# Fitting a helical minibinder to a PAS domain

A lone tyrosine sits among arginines and a lysine on the strands of this binding site, beside a helix that offers leucine, alanine and histidine side chains. The site belongs to a PAS domain S-box protein from Propionibacteriaceae, and its partner here was an 87-residue minibinder.

Target sequence: MACPGHRGTWPGPGHRRDHTTARHRATRGPLMSESTETMTELAAAALDQAGDGIIVIDPAGIIQLWNEQATALFGFTAEQAIGQNVEIIIPERLREAHEHGFDAAMATGHLASDGKPRRTRGVTADGGKVYVTMTFAVINGADGAAVGAVAVAREYVKE

Starting binder: DRALRRFRRALARLERAMARRESRETLEQAFLDASYRLFQVALRIAERYGLRGEAGYRLFQAFFEIDNAIEDELEDALEELDRENAQ

Backbone model:
């Protein structure tokens, strides 16, 4: 069966499909490597092109992932946010309480999002305020221990 | 409990300031004090009952929702002040 619109074959003398080209491809292992790279590229693009802000933080509260919509919501570029404590988007009055709640969540190891978005107050890079609608989940590693958390946020709209 | 009484007093001060239509600065400062006292209540409960893990997380989540509700009242009062001052 011919693949629709896919033409990689060249009708040449000998028509040896598995001859030189196959050895060249097999030496690099291109199919498995290309599939893995393609899935990785799609995942990165999906995170950056998502309609919601996506922020991943480690158990110490350090931002590990910050997509384009997170920049639109909070004003920090990924370069400014990654490596910083997530407190940079938390109002100062709330930081101590957030730290206690976050540490409690990390200790549970099993705190999946209940799917209920919650209004959350944030601070933007210029010192302004923003309300977002946010879901929060703990990320568990293979052994079940918390390895971080993910927040998914969009702008809160009254009414 | 002392933390709860202090929170109630701070909240009452904020509510009176809003009813008297005091300045934006006064309302915001009263809110910051009430918010601080609210979270002292949460911290005291977590300490007294040793709340950790999910129970501790849920405690602070509930208190963030209360803080949001108080800030909603403040924001409504500030919007009314802004409309009056734009006359």
């Amino acid at each position: 069966m011919a693949c629709p619109g896919h033409r990689g074959t060249w009708p040449g003398p000998g028509h040896r499909r598995d001859h030189t080209t196959a050895r060249h491809r097999a030496t690099r292992g291109p199919l498995m490597s290309e599939s893995t790279e393609t899935m990785t590229e799609l995942a990165a693009a999906a995170l950056d092109q998502a309609g919601d802000g996506i922020i991943v933080i480690d158990p110490a509260g350090i931002i590990q992932l910050w997509n384009e919509q997170a920049t639109a919501l909070f004003g920090f570029t990924a370069e400014q946010a990654i490596g910083q404590n997530v407190e940079i988007i938390i109002p100062e009055r709330l930081r101590e309480a957030h730290e206690h709640g976050f540490d409690a969540a990390m200790a549970t190891g099993h705190l999946a999002s209940d799917g209920k978005p919650r209004r959350t107050r944030g601070v933007t890079a210029d010192g302004g305020k923003v309300y977002v609608t946010m879901t929060f989940a703990v990320i568990n590693g293979a052994d079940g221990a918390a390895v971080g958390a993910v927040a998914v946020a969009r702008e809160y709209v009254k009414e | 409990d002392r933390a709860l009484r202090r929170f109630r007093r701070a909240l009452a001060r904020l509510e009176r300031a809003m009813a008297r239509r005091e300045s934006r600065e006064t309302l915001e400062q009263a809110f910051l004090d009430a918010s601080y006292r609210l979270f002292q209540v949460a911290l005291r409960i977590a300490e007294r009952y040793g709340l950790r893990g999910e129970a501790g997380y849920r405690l602070f989540q509930a208190f963030f929702e209360i803080d949001n509700a108080i800030e909603d009242e403040l924001e409504d009062a500030l919007e009314e002040l802004d409309r009056e001052n734009a006359q």

Every structure and outcome below reflects a computed view of the interface, not a laboratory measurement. Each variant was made from the best design up to that point, called the parent, and compared with it.

1. Arg58Glu reversed a charge on the binder's third helix, where the arginine had sat close to the target's similarly charged Arg118. In the model, this mutation appeared to enhance binding greatly, and the variant became the parent. Glu58 formed a salt bridge with Arg118 and a hydrogen bond to target Ser113, while binder Glu54 picked up contacts with target Ala112. Turning repulsion into attraction probably explains the gain.

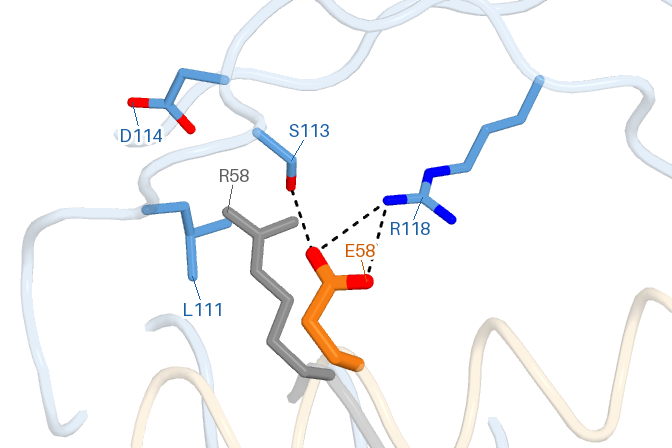
Arg58Glu, with the old side chain in gray, the new one in orange, and target Leu111, Ser113, Asp114 and Arg118 in blue. Only one of the repeated predictions is pictured each time, with dashes for its possible hydrogen bonds; some don't hold up in repeat predictions, and the text doesn't count them.

2. Phe64Leu removed a third-helix ring that had rested against target Leu94, Ala97 and His98. Following the mutation, the complex was predicted to be far less stable, so the parent stayed. Leucine only grazed Leu94. Binder Phe60 now reached His98, but the smaller side chain probably left this patch poorly filled.

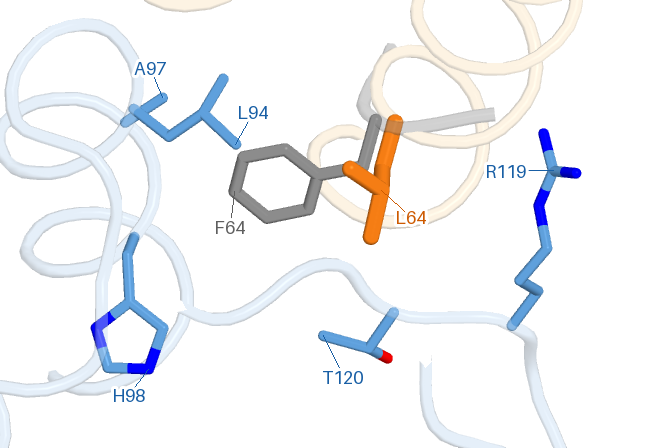
Phe64Leu beside target Leu94, Ala97 and His98.

3. Glu71Trp replaced a third-helix acid that had formed salt bridges with target Arg93 and Arg121 and a hydrogen bond to Tyr131. With tryptophan in place, the binder was expected to bind much more loosely, and the variant was dropped. The indole lay against Arg121 and still hydrogen bonded to Tyr131, but a neutral ring apparently could not substitute for a negative charge between arginines.

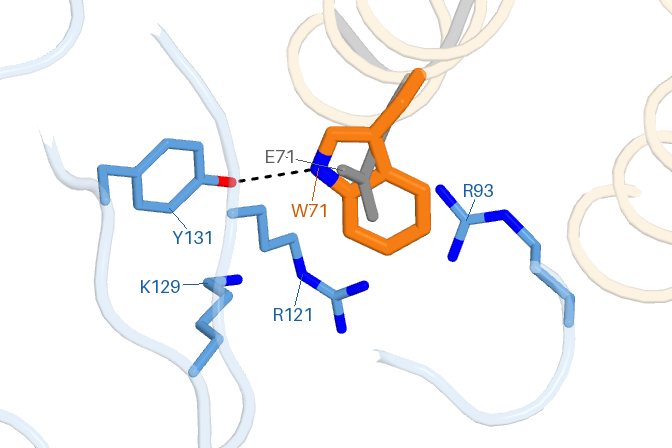
Glu71Trp among target Arg93, Arg121, Lys129 and Tyr131.

4. Phe39Gln put a polar side chain on the second helix, where the ring had contacted target Leu94 and Ala97. Modeled binding appeared largely unaffected, and the parent was retained. Glutamine leaned on the same residues, suggesting that this contact did not require an aromatic ring.

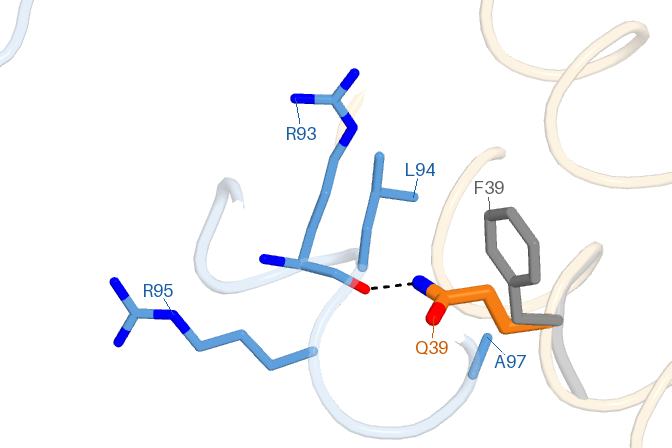
Phe39Gln near target Arg93, Leu94, Arg95 and Ala97.

5. Asn68Ile changed a third-helix amide that had hydrogen bonded to the backbone of target Arg119 and to Tyr131, against which it also packed. The resulting complex was computed to be much less stable, so asparagine stayed. Isoleucine touched target Thr120 instead, and binder Glu71 lost its own hydrogen bond to Tyr131. A hydrocarbon side chain cannot satisfy these polar partners, which was the likely cost.

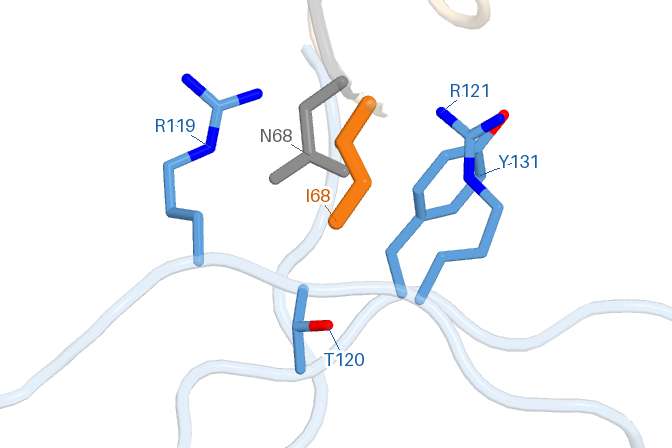
Asn68Ile with target Arg119, Thr120, Arg121 and Tyr131.

6. Phe31Glu placed an acid on the second helix, where the ring had lain against target Arg93. This variant was predicted to bind far more loosely and was set aside. The binder shifted on the target, Glu31 paired with target Arg121, and binder Ser35 lost its hydrogen bond to Arg93. The new salt bridge seemingly did not repay the loss of the ring and the original alignment.

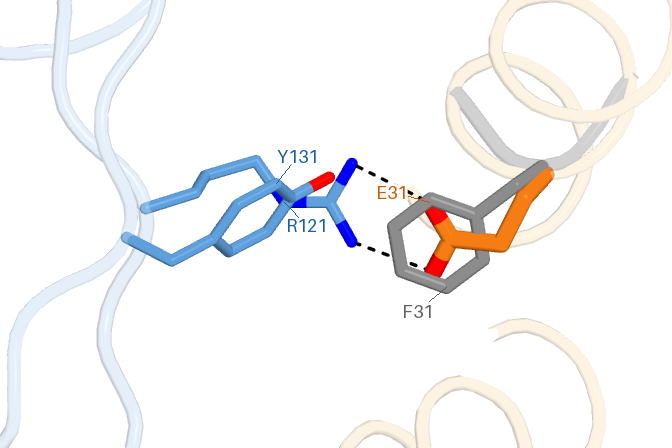
Phe31Glu near target Arg121 and Tyr131, with the parent laid onto the new pose.

7. Asp67Gly removed a third-helix side chain that had made a salt bridge with target Arg93. In the model, this severely impaired binding, and the parent stood. Glycine made only a glancing contact with target Leu94, and binder Ser35 again let go of Arg93. Losing the charge pair probably mattered most, though glycine also tends to loosen helices.

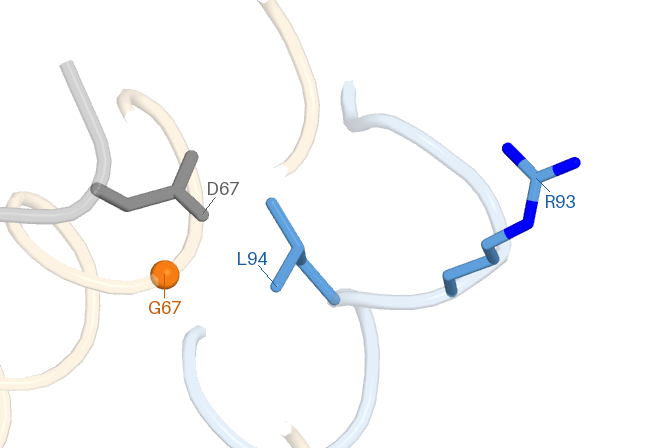
Asp67Gly beside target Arg93 and Leu94.

8. Arg52Lys altered a binder loop residue that had no lasting contact with the target. After the swap, the predicted complex was about equally stable, and the mutation was not carried forward. Lysine just brushed target Ala104. Keeping the same charge at the edge of the interface presumably changed little.

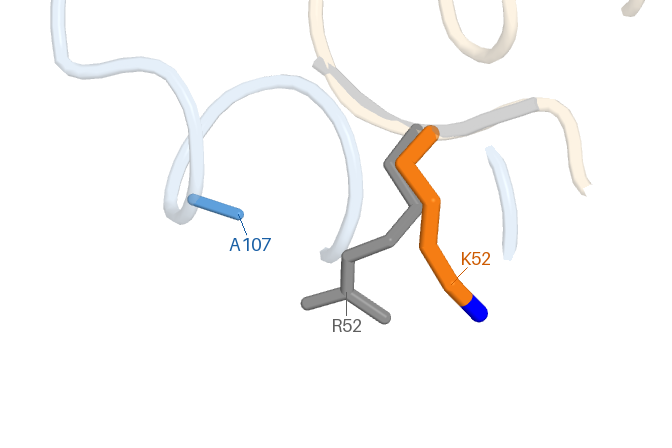
Arg52Lys near target Ala107.

9. Asp67Val exchanged the aspartate paired with target Arg93 for a branched, nonpolar residue. With valine there, the binder was expected to hold the target much more loosely, so aspartate remained. Valine found no consistent partner, and hydrogen bonds from binder Ser35 to Arg93 and from binder Glu58 to target Ser113 disappeared. Together with the glycine result, this pointed to a need for the charge.

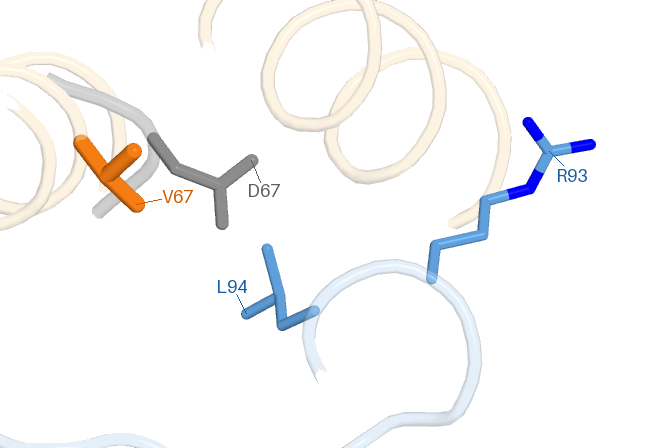
Asp67Val beside target Arg93 and Leu94.

10. Asn68Asp turned the amide that had bonded to target Tyr131 and the Arg119 backbone into an acid of similar shape. Modeled binding was plainly impaired, and the parent was kept. Aspartate made only faint contact with those residues, and the hydrogen bonds were gone. Unlike asparagine, a charged aspartate side chain cannot donate a hydrogen bond, which may have outweighed any attraction to nearby arginines.

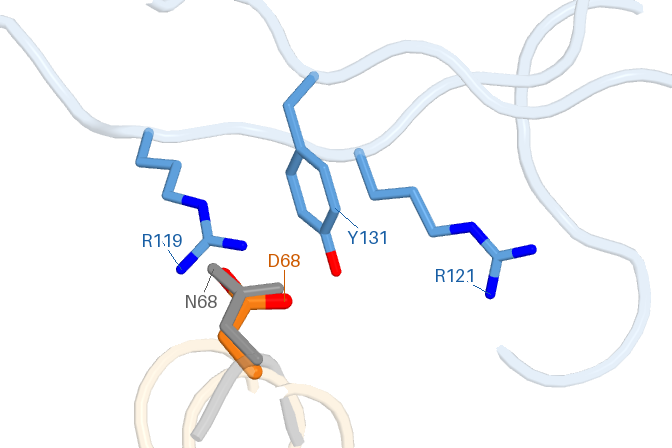
Asn68Asp with target Arg119, Arg121 and Tyr131.

11. Gly56Lys added a long side chain early in the third helix, where glycine had scarcely reached target Ala104. Following this mutation, the complex was predicted to be more stable, and the variant, which also carried Arg58Glu, became the parent. Lys56 lay against target His100 and Ala104, and binder Tyr57 gained contact with target Gly101. The benefit probably came from extra packing, perhaps helped by lysine's greater preference for helices.

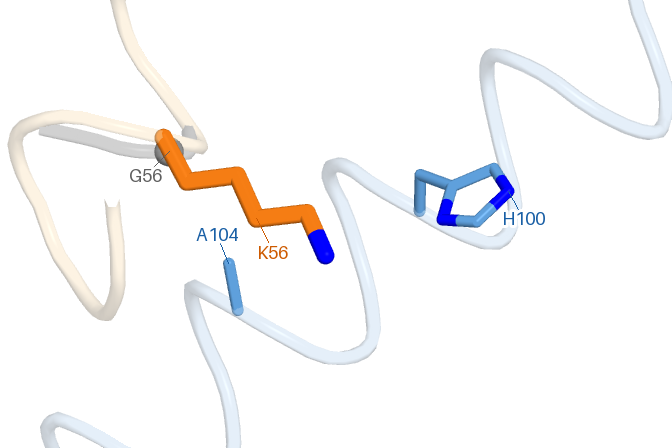
Gly56Lys alongside target His100 and Ala104.

12. Glu58Asp shortened the acid that had hydrogen bonded to target Ser113 and paired with Arg118. The variant was computed to bind about as before, so glutamate stayed. Aspartate only skimmed Ser113 and made no salt bridge. This suggested that a negative charge near Arg118 could be enough, even without direct pairing.

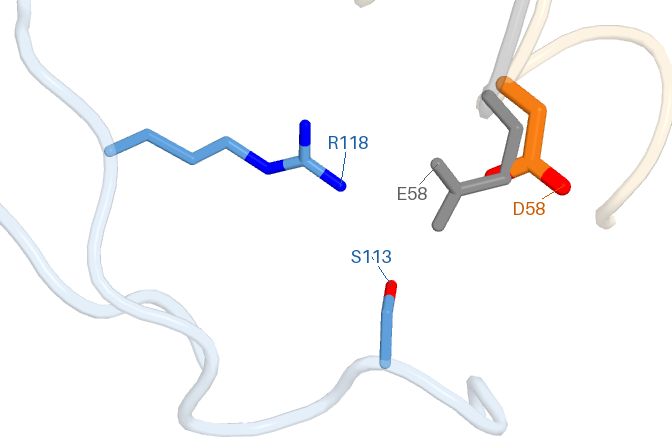
Glu58Asp near target Ser113 and Arg118.

13. Tyr57Arg replaced a third-helix ring nestled among target Gly101, Ala105, Leu111 and Phe136. The mutation appeared to impair binding drastically in the model and was discarded. The binder could not be placed reliably, so there were no new contacts to interpret. A charged side chain would plausibly be a poor match for this nonpolar patch.

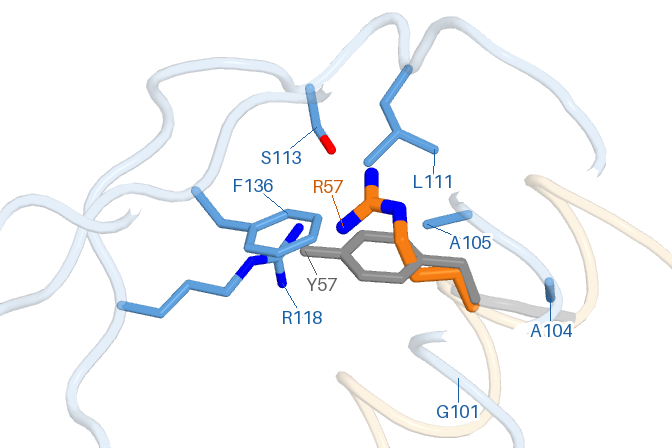
Tyr57Arg laid onto the parent's pose, among target Gly101, Ala105, Leu111 and Phe136.

14. Asp67Tyr put a bulky ring in place of the acid that had paired with target Arg93. The predicted complex was far less stable, leaving the parent unchanged. No trustworthy binding arrangement emerged, so contacts could not explain the result. Like glycine and valine, however, tyrosine removed the negative charge, and its size may have added crowding.

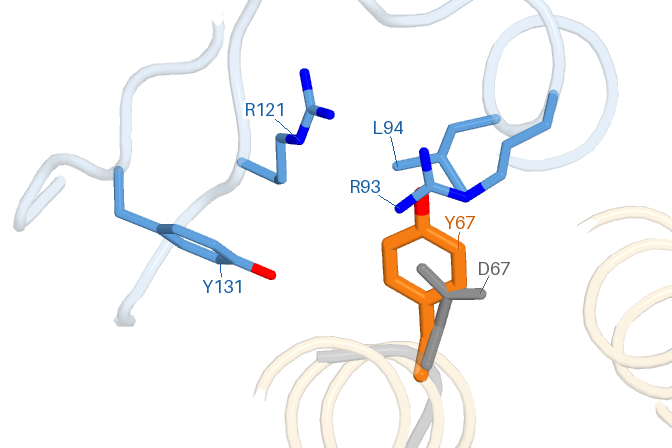
Asp67Tyr laid onto the parent's pose, near target Arg93, Leu94, Arg121 and Tyr131.

15. Phe64Tyr added a hydroxyl to the ring that had sat against target Leu94, Ala97 and His98. With this addition, the binder was expected to bind much more loosely, and phenylalanine was retained. Tyrosine kept those contacts and even hydrogen bonded to the His98 backbone, but binder Glu65 lost its salt bridge with target Arg118, and binder Asn68 its hydrogen bond to target Tyr131. Accommodating the hydroxyl may have disturbed these neighbors, although the contacts only partly explain so large a drop.

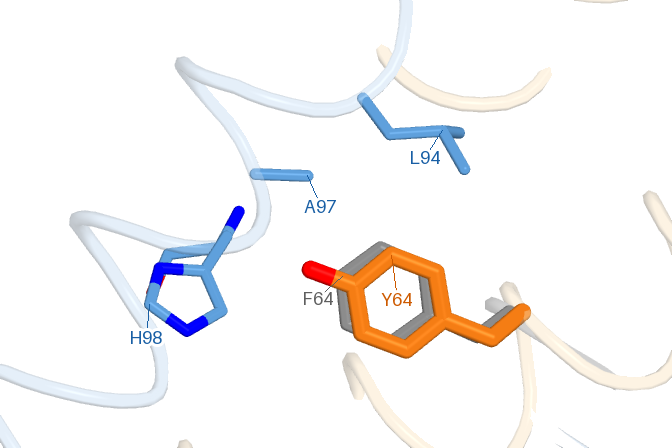
Phe64Tyr beside target Leu94, Ala97 and His98.

16. Glu58Leu substituted a nonpolar residue for the acid that had engaged target Ser113 and Arg118. Modeled binding suffered greatly, and the variant was dropped. Leucine made only marginal contact with either residue. Since aspartate had been tolerated, the position seemed to need a negative charge, beyond simply being rid of the original arginine.

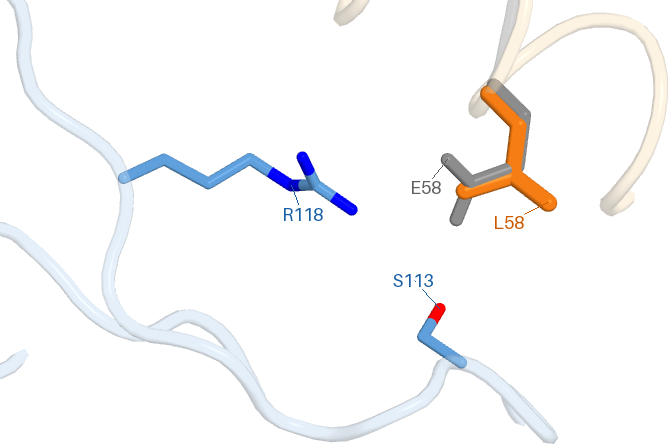
Glu58Leu near target Ser113 and Arg118.

17. Phe39Leu trimmed the second-helix side chain that had rested on target Leu94 and Ala97. Afterward, the complex was predicted to be about as stable, and the parent stayed. Leucine contacted target Glu96 and Ala97, while binder Phe63 came to lie against Leu94 and Ala97. That repacking may have compensated, and as with glutamine, the ring at position 39 seemed dispensable.

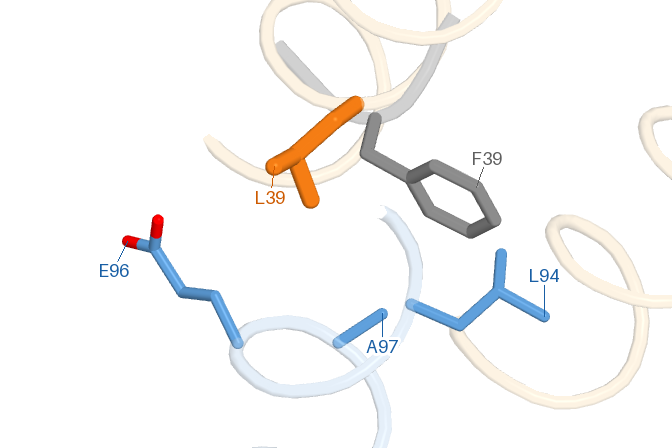
Phe39Leu with target Leu94, Glu96 and Ala97.

The best design overall was Arg58Glu/Gly56Lys. It was predicted to bind far better than the starting binder, and its interface was modeled with confidence.

Final binder: DRALRRFRRALARLERAMARRESRETLEQAFLDASYRLFQVALRIAERYGLRGEAKYELFQAFFEIDNAIEDELEDALEELDRENAQ

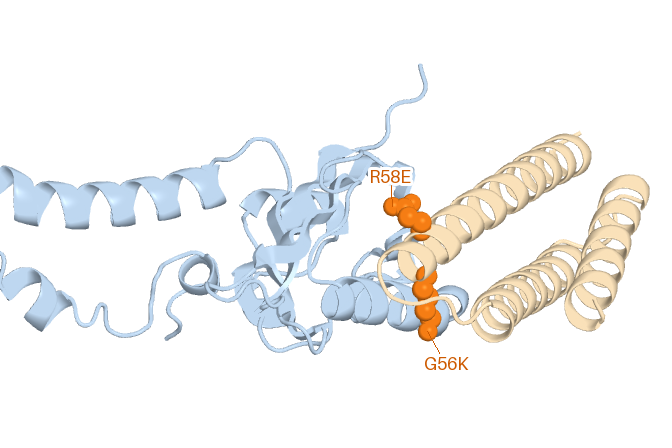
The final complex, with the target in pale blue, the binder in pale orange, and the side chains changed by Arg58Glu/Gly56Lys as orange spheres.

The predictions favored a binder whose third helix meets the target's arginines with well-placed acids. That meant glutamate or aspartate at binder position 58 near target Arg118, Asp67 facing target Arg93, and Glu71 among target Arg93, Arg121 and Lys129. Binder position 68 did best with asparagine, whose amide could bond to the target's Arg119 backbone and Tyr131.

For packing, they favored binder Tyr57 in the patch around target Leu111 and Phe136, Phe64 against target Leu94, Ala97 and His98, and Phe31 against target Arg93. Lysine was preferred to glycine at binder position 56, where it reached target His100 and Ala104. Binder position 39 accepted glutamine or leucine, and position 52 accepted lysine.

The changes to avoid, by the same predictions, were neutralizing the acids at binder positions 58, 67 and 71, placing arginine at 57 or 58, and shrinking Phe64 or giving it a hydroxyl. Acids at positions 31 and 68 were also disfavored, so even on this arginine-rich surface, added negative charge was a poor trade for a well-fitted ring or amide.